The target is a bacterial heme-binding protein.

Target sequence: MTWNQAVVTFIALGAATLSNLQSASALDMKPVLPTKLATKAAVEALETCKNKGYSVTATVIEPNGTILVTLREQEAGPHTIENSFNKAYTVSSFGRISGFSSTNQLINASKGKNAIGAFPLPAAPLYGLSYSDGGLSINSNGQLIGAIGVSGSKSGGIDNECAQAGLQTIQDDLD

Starting minibinder sequence: SKAEELLEKMLKKMGMSEEQREEYMENFKKVKKSHKKTGGNFKDLSDDAKIALAFYIIMAKQSGETELAEKLLKMA

Here is the predicted structure of the unmutated complex.
Amino acid sequence: MTWNQAVVTFIALGAATLSNLQSASALDMKPVLPTKLATKAAVEALETCKNKGYSVTATVIEPNGTILVTLREQEAGPHTIENSFNKAYTVSSFGRISGFSSTNQLINASKGKNAIGAFPLPAAPLYGLSYSDGGLSINSNGQLIGAIGVSGSKSGGIDNECAQAGLQTIQDDLD
Amino acid sequence: SKAEELLEKMLKKMGMSEEQREEYMENFKKVKKSHKKTGGNFKDLSDDAKIALAFYIIMAKQSGETELAEKLLKMA
């Protein structure tokens, strides 16, 4: 007849929470486009255009314009180096502000007589801008991590197809 | 407005003719009107208005017009 209750006690708990209070890091963590993937995309863009009969240059940049890779097919004109950069830089620069992912989208949105963006080009040259097809943003889970530009085929449309093939070859690694 | 004053001064420094400056200023006023109609929400702008605003921001940044660039970025 005695009671030994004691022990029971408890559980408790809990809930603690947590701890997970993971403090937010003082550092933001953002995905970065690896040079290996940039190179893979550039090579595929060159091969795609070569199979179409064109020698091109492909340039892949980080969002801020830092070049990760520039590959010029042997017969691509020297002007294609700067042109491929300009296409990539345009989509990176406008994409950071407007959300567009290609120079094609920028061109199409700027057409039309009543488009607000259909004003003349500025009198002074701006650095690194090209309003020609062949520039594509590179994104990972909706974040801009780079851009690719292609120049040297007979048209911006073909340049854009080559850029798209390059981007497609790495897309599974970005998501 | 202050952004319009800064923009006009920047366009003069860039060497634009009076006709070119009037065209850029008129287009900028259209962007501001469109932005006001959205209640100040950049994401609700039409695609052409987004591109135009981005163009003015890039132009201000590359011209070293830091105050203008900051004012325009607040619209984005």
């Amino acid at each position: 007849m005695t009671w030994n209750q004691a022990v029971v006690t408890f559980i408790a708990l809990g809930a603690a929470t947590l701890s997970n209070l993971q403090s937010a890091s003082a550092l933001d963590m953002k995905p970065v486009l690896p040079t290996k993937l940039a190179t893979k995309a550039a090579v595929e863009a060159l091969e795609t255009c070569k199979n179409k009969g064109y020698s091109v240059t492909a340039t892949v940049i980080e969002p801020n314009g830092t070049i990760l890779v520039t590959l010029r097919e042997q017969e691509a004109g020297p002007h294609t180096i700067e042109n491929s950069f300009n296409k990539a830089y345009t989509v990176s620069s406008f994409g950071r502000i407007s959300g567009f992912s290609s120079t094609n989208q920028l061109i199409n949105a700027s057409k039309g007589k009543n488009a607000i963006g259909a004003f003349p080009l500025p009198a002074a040259p701006l650095y690194g801008l090209s309003y020609s097809d062949g520039g594509l943003s590179i994104n990972s889970n909706g974040q801009l991590i780079g851009a690719i530009g292609v120049s040297g085929s007979k048209s911006g449309g073909i340049d854009n197809e080559c850029a798209q093939a390059g981007l497609q070859t790495i897309q599974d690694d970005l998501d | 407005s202050k952004a319009e004053e800064l923009l006009e001064k920047m366009l003069k420094k860039m060497g634009m003719s009076e006709e070119q400056r009037e065209e850029y200023m008129e287009n900028f006023k259209k962007v501001k009107k469109s932005h006001k109609k959205t209640g100040g929400n950049f994401k609700d702008l039409s695609d052409d208005a987004k591109i135009a605003l981005a163009f003015y921001i890039i132009m201000a940044k590359q011209s070293g017009e830091t105050e203008l660039a900051e004012k325009l970025l607040k619209m984005a």

All structures and outcomes here are computed predictions, and none has been confirmed by experiment.

The first design carries N27Y+A52R. Binder N27 only grazes target I116 and F119, while binder A52 rests against I116. The pair yields a binder predicted to grip the target less firmly than the starting design, which remains the running best. No reliable pose emerges, so crowding of the target's I116 loop by the larger side chains is only a guess.

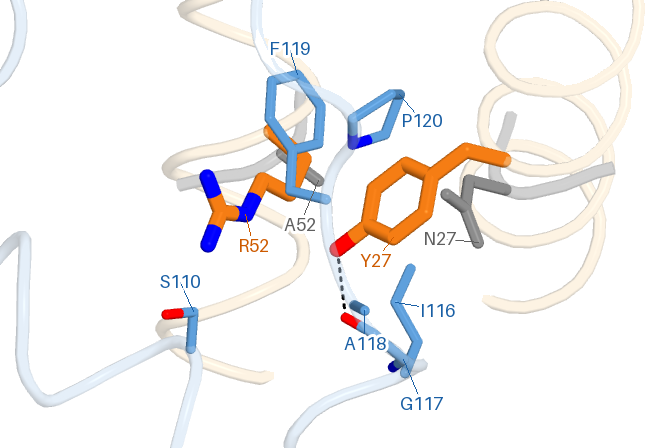
N27Y+A52R near target I116 and F119, with old side chains in gray, new ones in orange and target residues in blue. Dashes in these pictures mark polar contacts in a single prediction; the description keeps to bonds found in a majority of the models.

Y24W+I58F changes binder Y24, which touches target F119 and hydrogen-bonds to the P120 backbone, and binder I58, which lies against S93, F94 and I97 on a target helix. Note that the pair is expected to weaken the complex. The binder cannot be placed with confidence; possibly one site or both lack room for a bulkier aromatic.

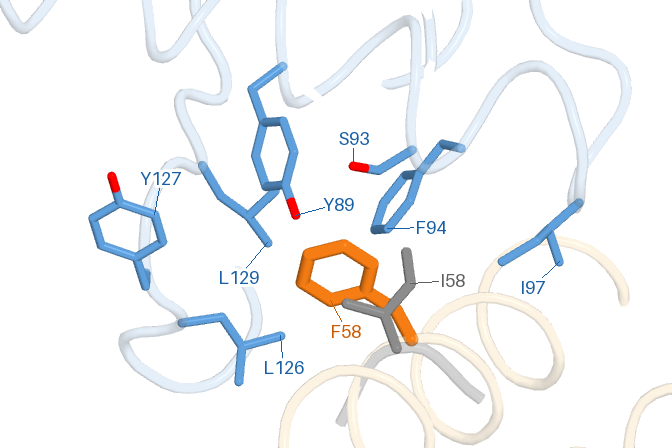
I58F beside target S93, F94 and I97.

I51M+F55Y alters binder helix 3. Binder I51 sits among target F94, F100, L106 and A109, and binder F55 meets target F94, F119 and L126. Our model estimates that the pair boosts binding, making this the running best. M51 keeps the old contacts and also reaches target S110, suggesting that a flexible chain fits this hydrophobic pocket better. Y55 loses target F119, and binder Y24 loses its hydrogen bond. Neither mutation can be credited alone.

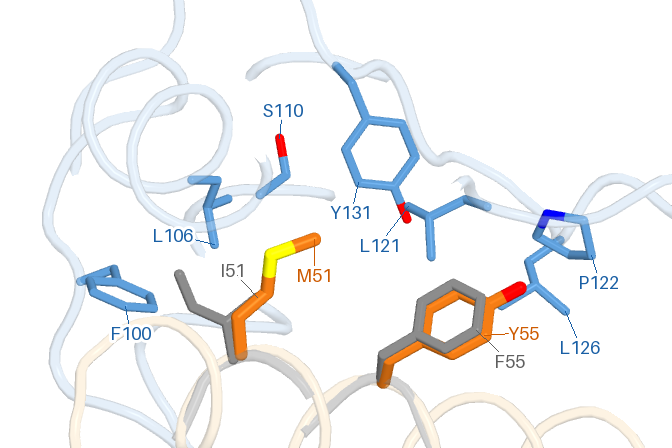
I51M+F55Y among target F100, L106, S110 and L126.

E23L+Q62K replaces binder E23, which brushes target P120, and binder Q62, which touches target Y127 and hydrogen-bonds to its backbone. This yields a binder predicted to grip far less firmly than the running best. There is no trustworthy pose, but lysine may be a poor substitute for the amide in that bond.

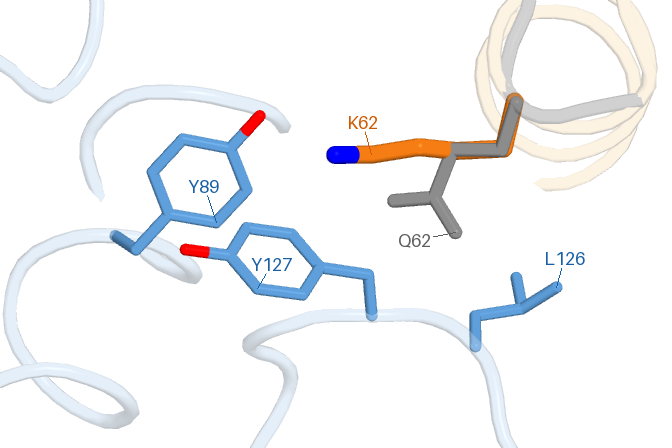
Q62K laid onto the earlier design's pose, near target Y89, L126 and Y127.

In M16L+E23M+Y56S, binder M16 and Y56 start without steady target contacts, and E23 only skims target P120. Note that these mutations are expected to weaken the complex greatly. The pose is uncertain, and the old contacts do not explain the loss.

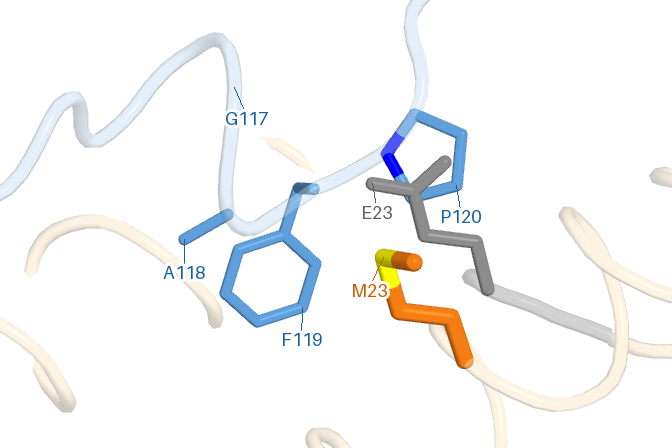
E23M near target F119 and P120.

D48L+K50M removes two binder charges. D48 touches target A115 and hydrogen-bonds to the backbone of A115 and I116, while K50 grazes target S98 and F100. Our model estimates that binding diminishes sharply. No dependable pose results, though leucine's side chain cannot make aspartate's hydrogen bonds, which may contribute.

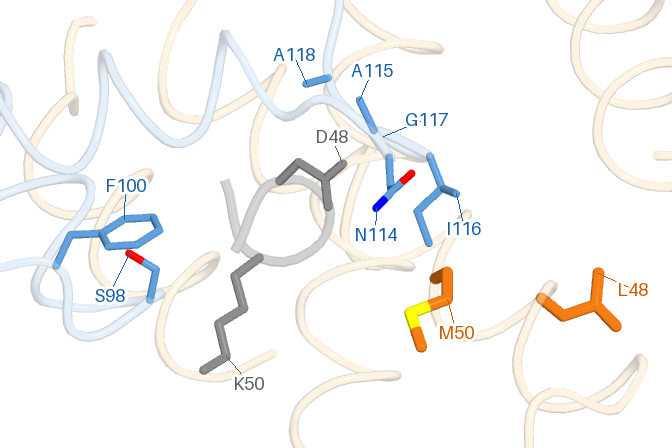
D48L+K50M laid onto the earlier design's pose, near target S98, F100, A115 and I116.

K30V+Y55F+Y56L changes binder K30, which touches target I116, binder Y55, which touches target F94 and L126, and binder Y56, which has no steady partner. It yields a binder predicted to grip less firmly than the running best. V30 keeps I116, binder F55, L56 and A52 pick up target F119, and binder Y24 regains its hydrogen bond. These added contacts do not account for the decline.

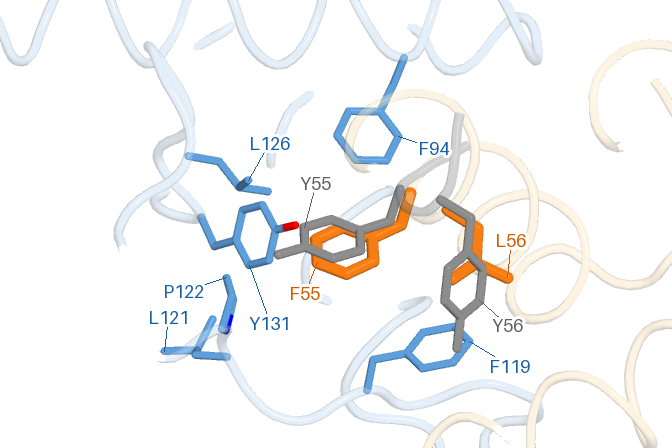
Y55F+Y56L beside target F94, F119 and L126.

Y24W+D48E enlarges binder Y24, now against target P122, and binder D48, bonded to the backbone of target A115 and I116. Note that the pair is expected to weaken the complex. The pose is unresolved. Glutamate preserves the charge, so size or reach at either position is a likelier cause.

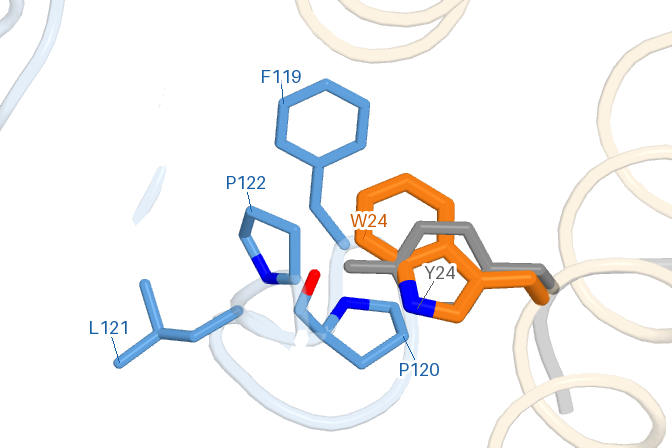
Y24W near target F119, P120 and P122.

K50M+Y55L+I57V lies along binder helix 3, where K50 brushes target S98 and F100, Y55 meets target F94 and L126, and I57 meets target I97. Our model estimates that binding is greatly diminished. No clear pose emerges; the smaller side chains at 55 and 57 may cover the hydrophobic surface less well.

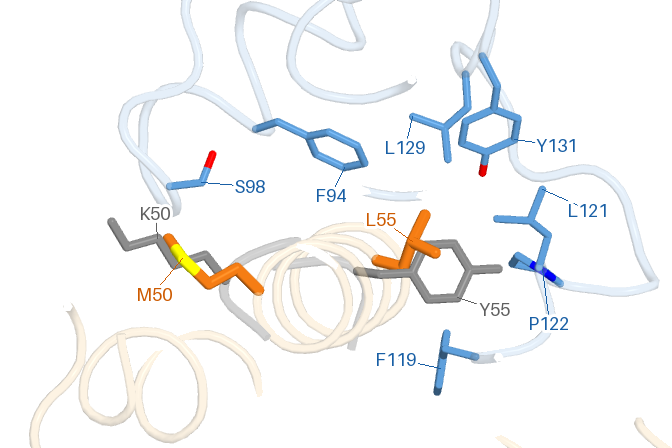
Y55L+K50M near target F94, S98 and L121.

D48S+A54S puts serines at binder D48, bonded to the backbone of target A115 and I116, and binder A54, set against target F94 and I97. It yields a binder predicted to grip far more firmly, which becomes the running best. S48 still touches A115 without the backbone bonds, and S54 keeps its packing while hydrogen-bonding to target S98. Binder D47 now reaches target A109, and binder Y55 bonds to the target P122 backbone. Small polar side chains may let the helix settle more closely, though their separate contributions are unknown.

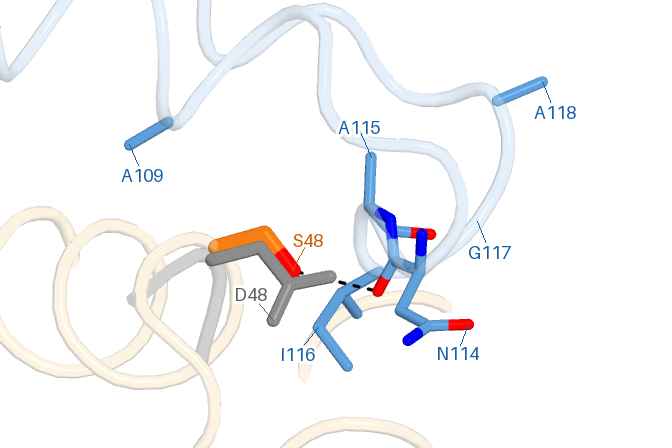
D48S beside target A109, A115 and I116.

S54A+Y55M changes binder S54, bonded to target S98, and binder Y55, which lies among target F94, L121, P122 and L126 and bonds to the P122 backbone. Note that the pair is expected to weaken the complex severely. A54 retains its packing and M55 meets target F94, F119 and Y131, but both hydrogen bonds vanish. Hydrophobic contact alone apparently does not make up for them.

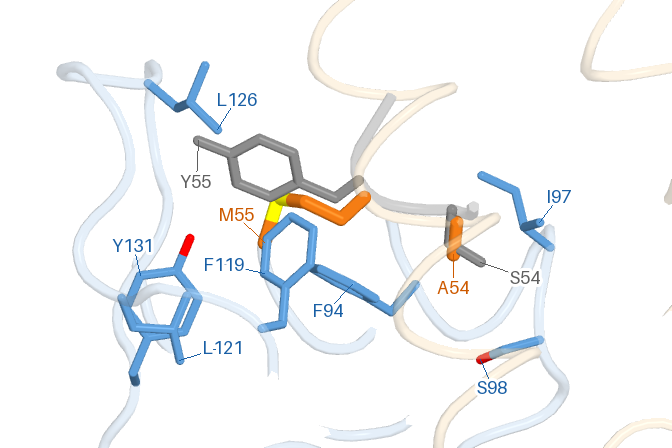
Y55M+S54A among target F94, I97, S98, F119 and Y131.

Y24V+S48I+M51L replaces binder Y24, now on target F119, binder S48, on target A115, and binder M51, in the pocket around target F94, F100 and L106. Our model estimates that binding falls steeply. Without a reliable pose, one can only suspect that branched side chains fit badly at 48 or 51, or that the ring at 24 is missed.

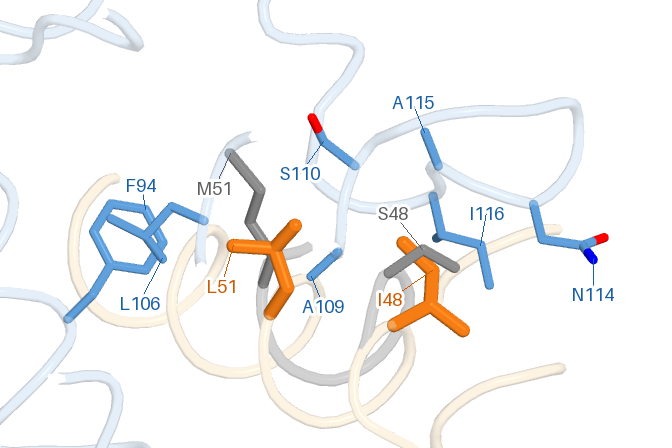
M51L+S48I near target F94, L106, A109 and A115.

M16L+V31N+Y55E changes binder M16 and V31, which graze target P125 and I116 respectively, and binder Y55, packed on target F94 and bonded to P122. It yields a binder predicted to grip far less firmly than the running best. The pose shifts: L16 has no steady contact, N31 hydrogen-bonds to target N114, and E55 bonds to target Y131 while touching F94 and I116. Placing a charge on this hydrophobic surface may cost more than the new bonds return.

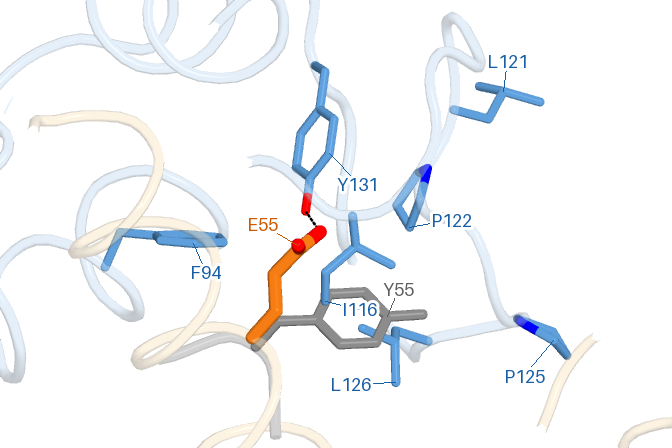
Y55E among target F94, I116, P122 and Y131.

A49M+I57M lengthens binder A49, on target I116, and binder I57, on target I97. Note that the pair is expected to weaken the complex greatly. Each methionine keeps its predecessor's partner, binder N27 replaces K30 against target I116, and binder I58 gains target L126. These modest changes do not explain so large a drop.

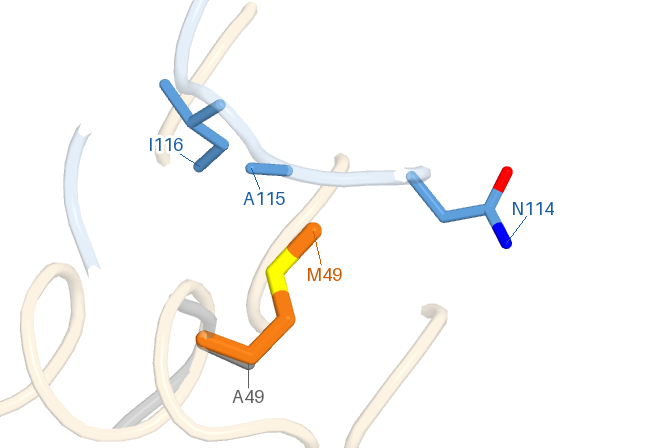
A49M beside target N114, A115 and I116.

N27Y+A49Y+I57V alters binder residues that touch target F119, I116 and I97, respectively. Our model estimates that binding diminishes sharply. Y27 spreads over target A118, F119 and P120 and bonds to the G117 backbone, while Y49 and V57 keep their partners. However, binder Y55 loses its bond to target P122, and binder K30 and D47 lose contacts. The added rings may disturb the fit along the target loop.

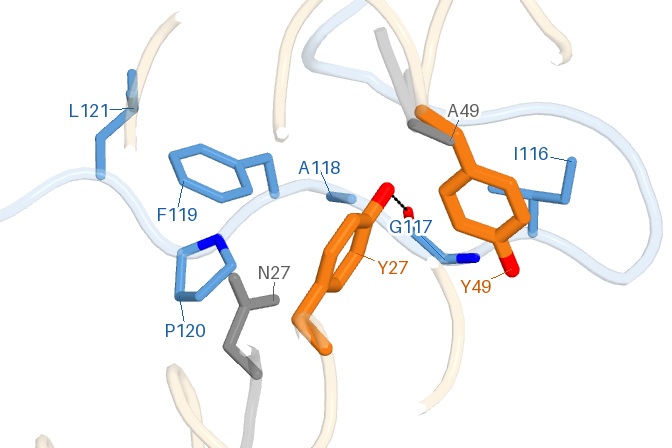
N27Y+A49Y along target I116, G117, F119 and P120.

V31F+D47V+S48M replaces binder V31, which brushes target I116, binder D47, on target F100 and A109, and binder S48, on target A115. It yields a binder predicted to grip far less firmly than the running best. Its placement is uncertain, but the result fits the idea that position 48 tolerates little hydrophobic bulk.

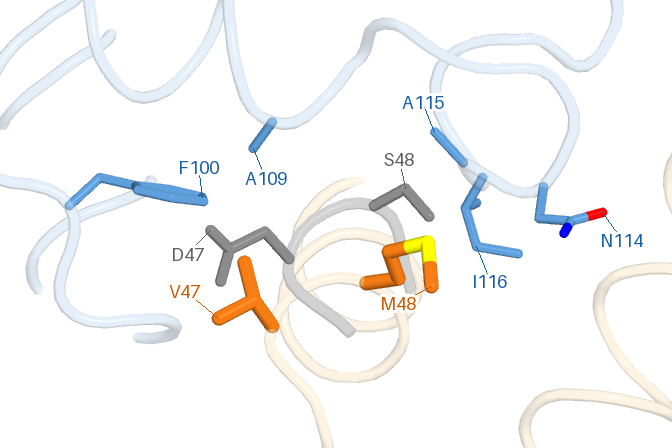
S48M+D47V near target F100, A109 and A115.

S48L+M59W enlarges binder S48, against target A115, and binder M59, against target L126. Note that the pair is expected to leave the complex much weaker. No convincing pose is found, and crowding at either site could be responsible.

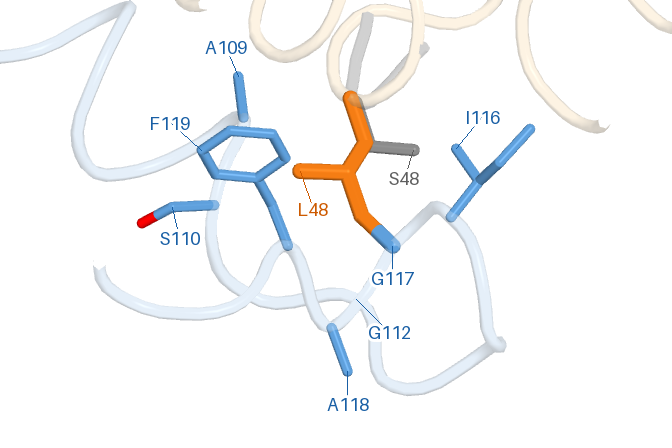
S48L near target A109, S110 and I116.

N27T+D44K+K61E changes binder N27, which touches target F119, and reverses the charges of binder D44 and K61, neither in steady contact. Our model estimates that these mutations boost binding, and the design becomes the running best. T27 meets target L121, E61 forms a salt bridge with target R96, and K44 stays off the interface. Binder M16 also settles on target P125, and binder Y24 on target L121 and P122. Charge pairing and closer loop packing are both plausible causes, but neither is isolated.

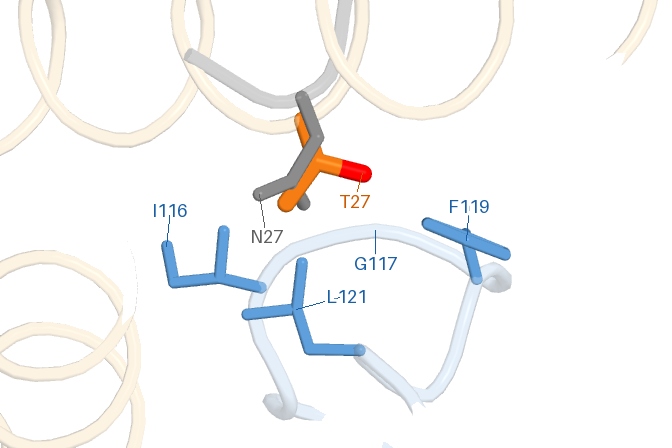
N27T beside target F119 and L121.

This last design is the best overall and is predicted to bind far better than the start. It carries N27T+D44K+D48S+I51M+A54S+F55Y+K61E.

Final sequence: SKAEELLEKMLKKMGMSEEQREEYMETFKKVKKSHKKTGGNFKKLSDSAKMALSYYIIMAEQSGETELAEKLLKMA

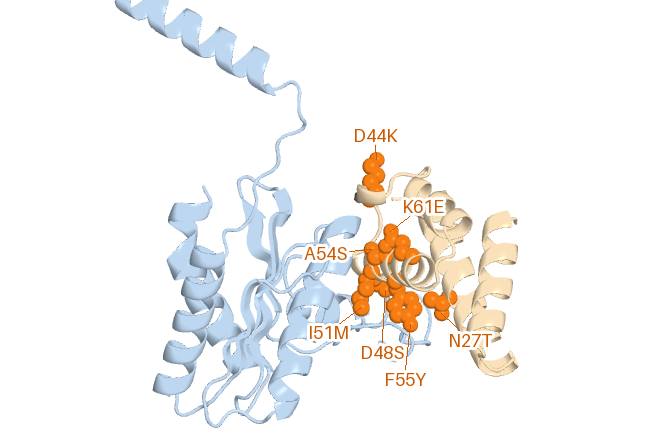
The whole final complex, with the target in pale blue, the binder in pale orange and side chains that differ from the start as orange spheres.

The predictions favor a binder whose helix 3 covers the hydrophobic surface around target F94 and adds a few well-placed polar contacts. On the binder, that means a flexible methionine at 51 for the pocket lined by target F100 and L106, and a tyrosine at 55 that both packs and bonds to the target P122 backbone. They also favor serine at 54 facing target S98, a small polar residue at 48 beside target A115, and an acid at 61 opposite target R96. The best design retains binder I57 and I58 on target I97, binder M59 on target L126, and binder Q62 at the target Y127 backbone. From helix 2, binder Y24, T27 and K30 support the target loop from I116 to P122.

The predictions disfavor designs with bulky residues at binder 27, 48 or 49, tryptophan at 24, or any tested replacement of tyrosine at 55, though these mutations all came in combinations. Extra contacts with target F119 do not by themselves signal better predicted binding, particularly when the hydrogen bond from binder Y55 is lost.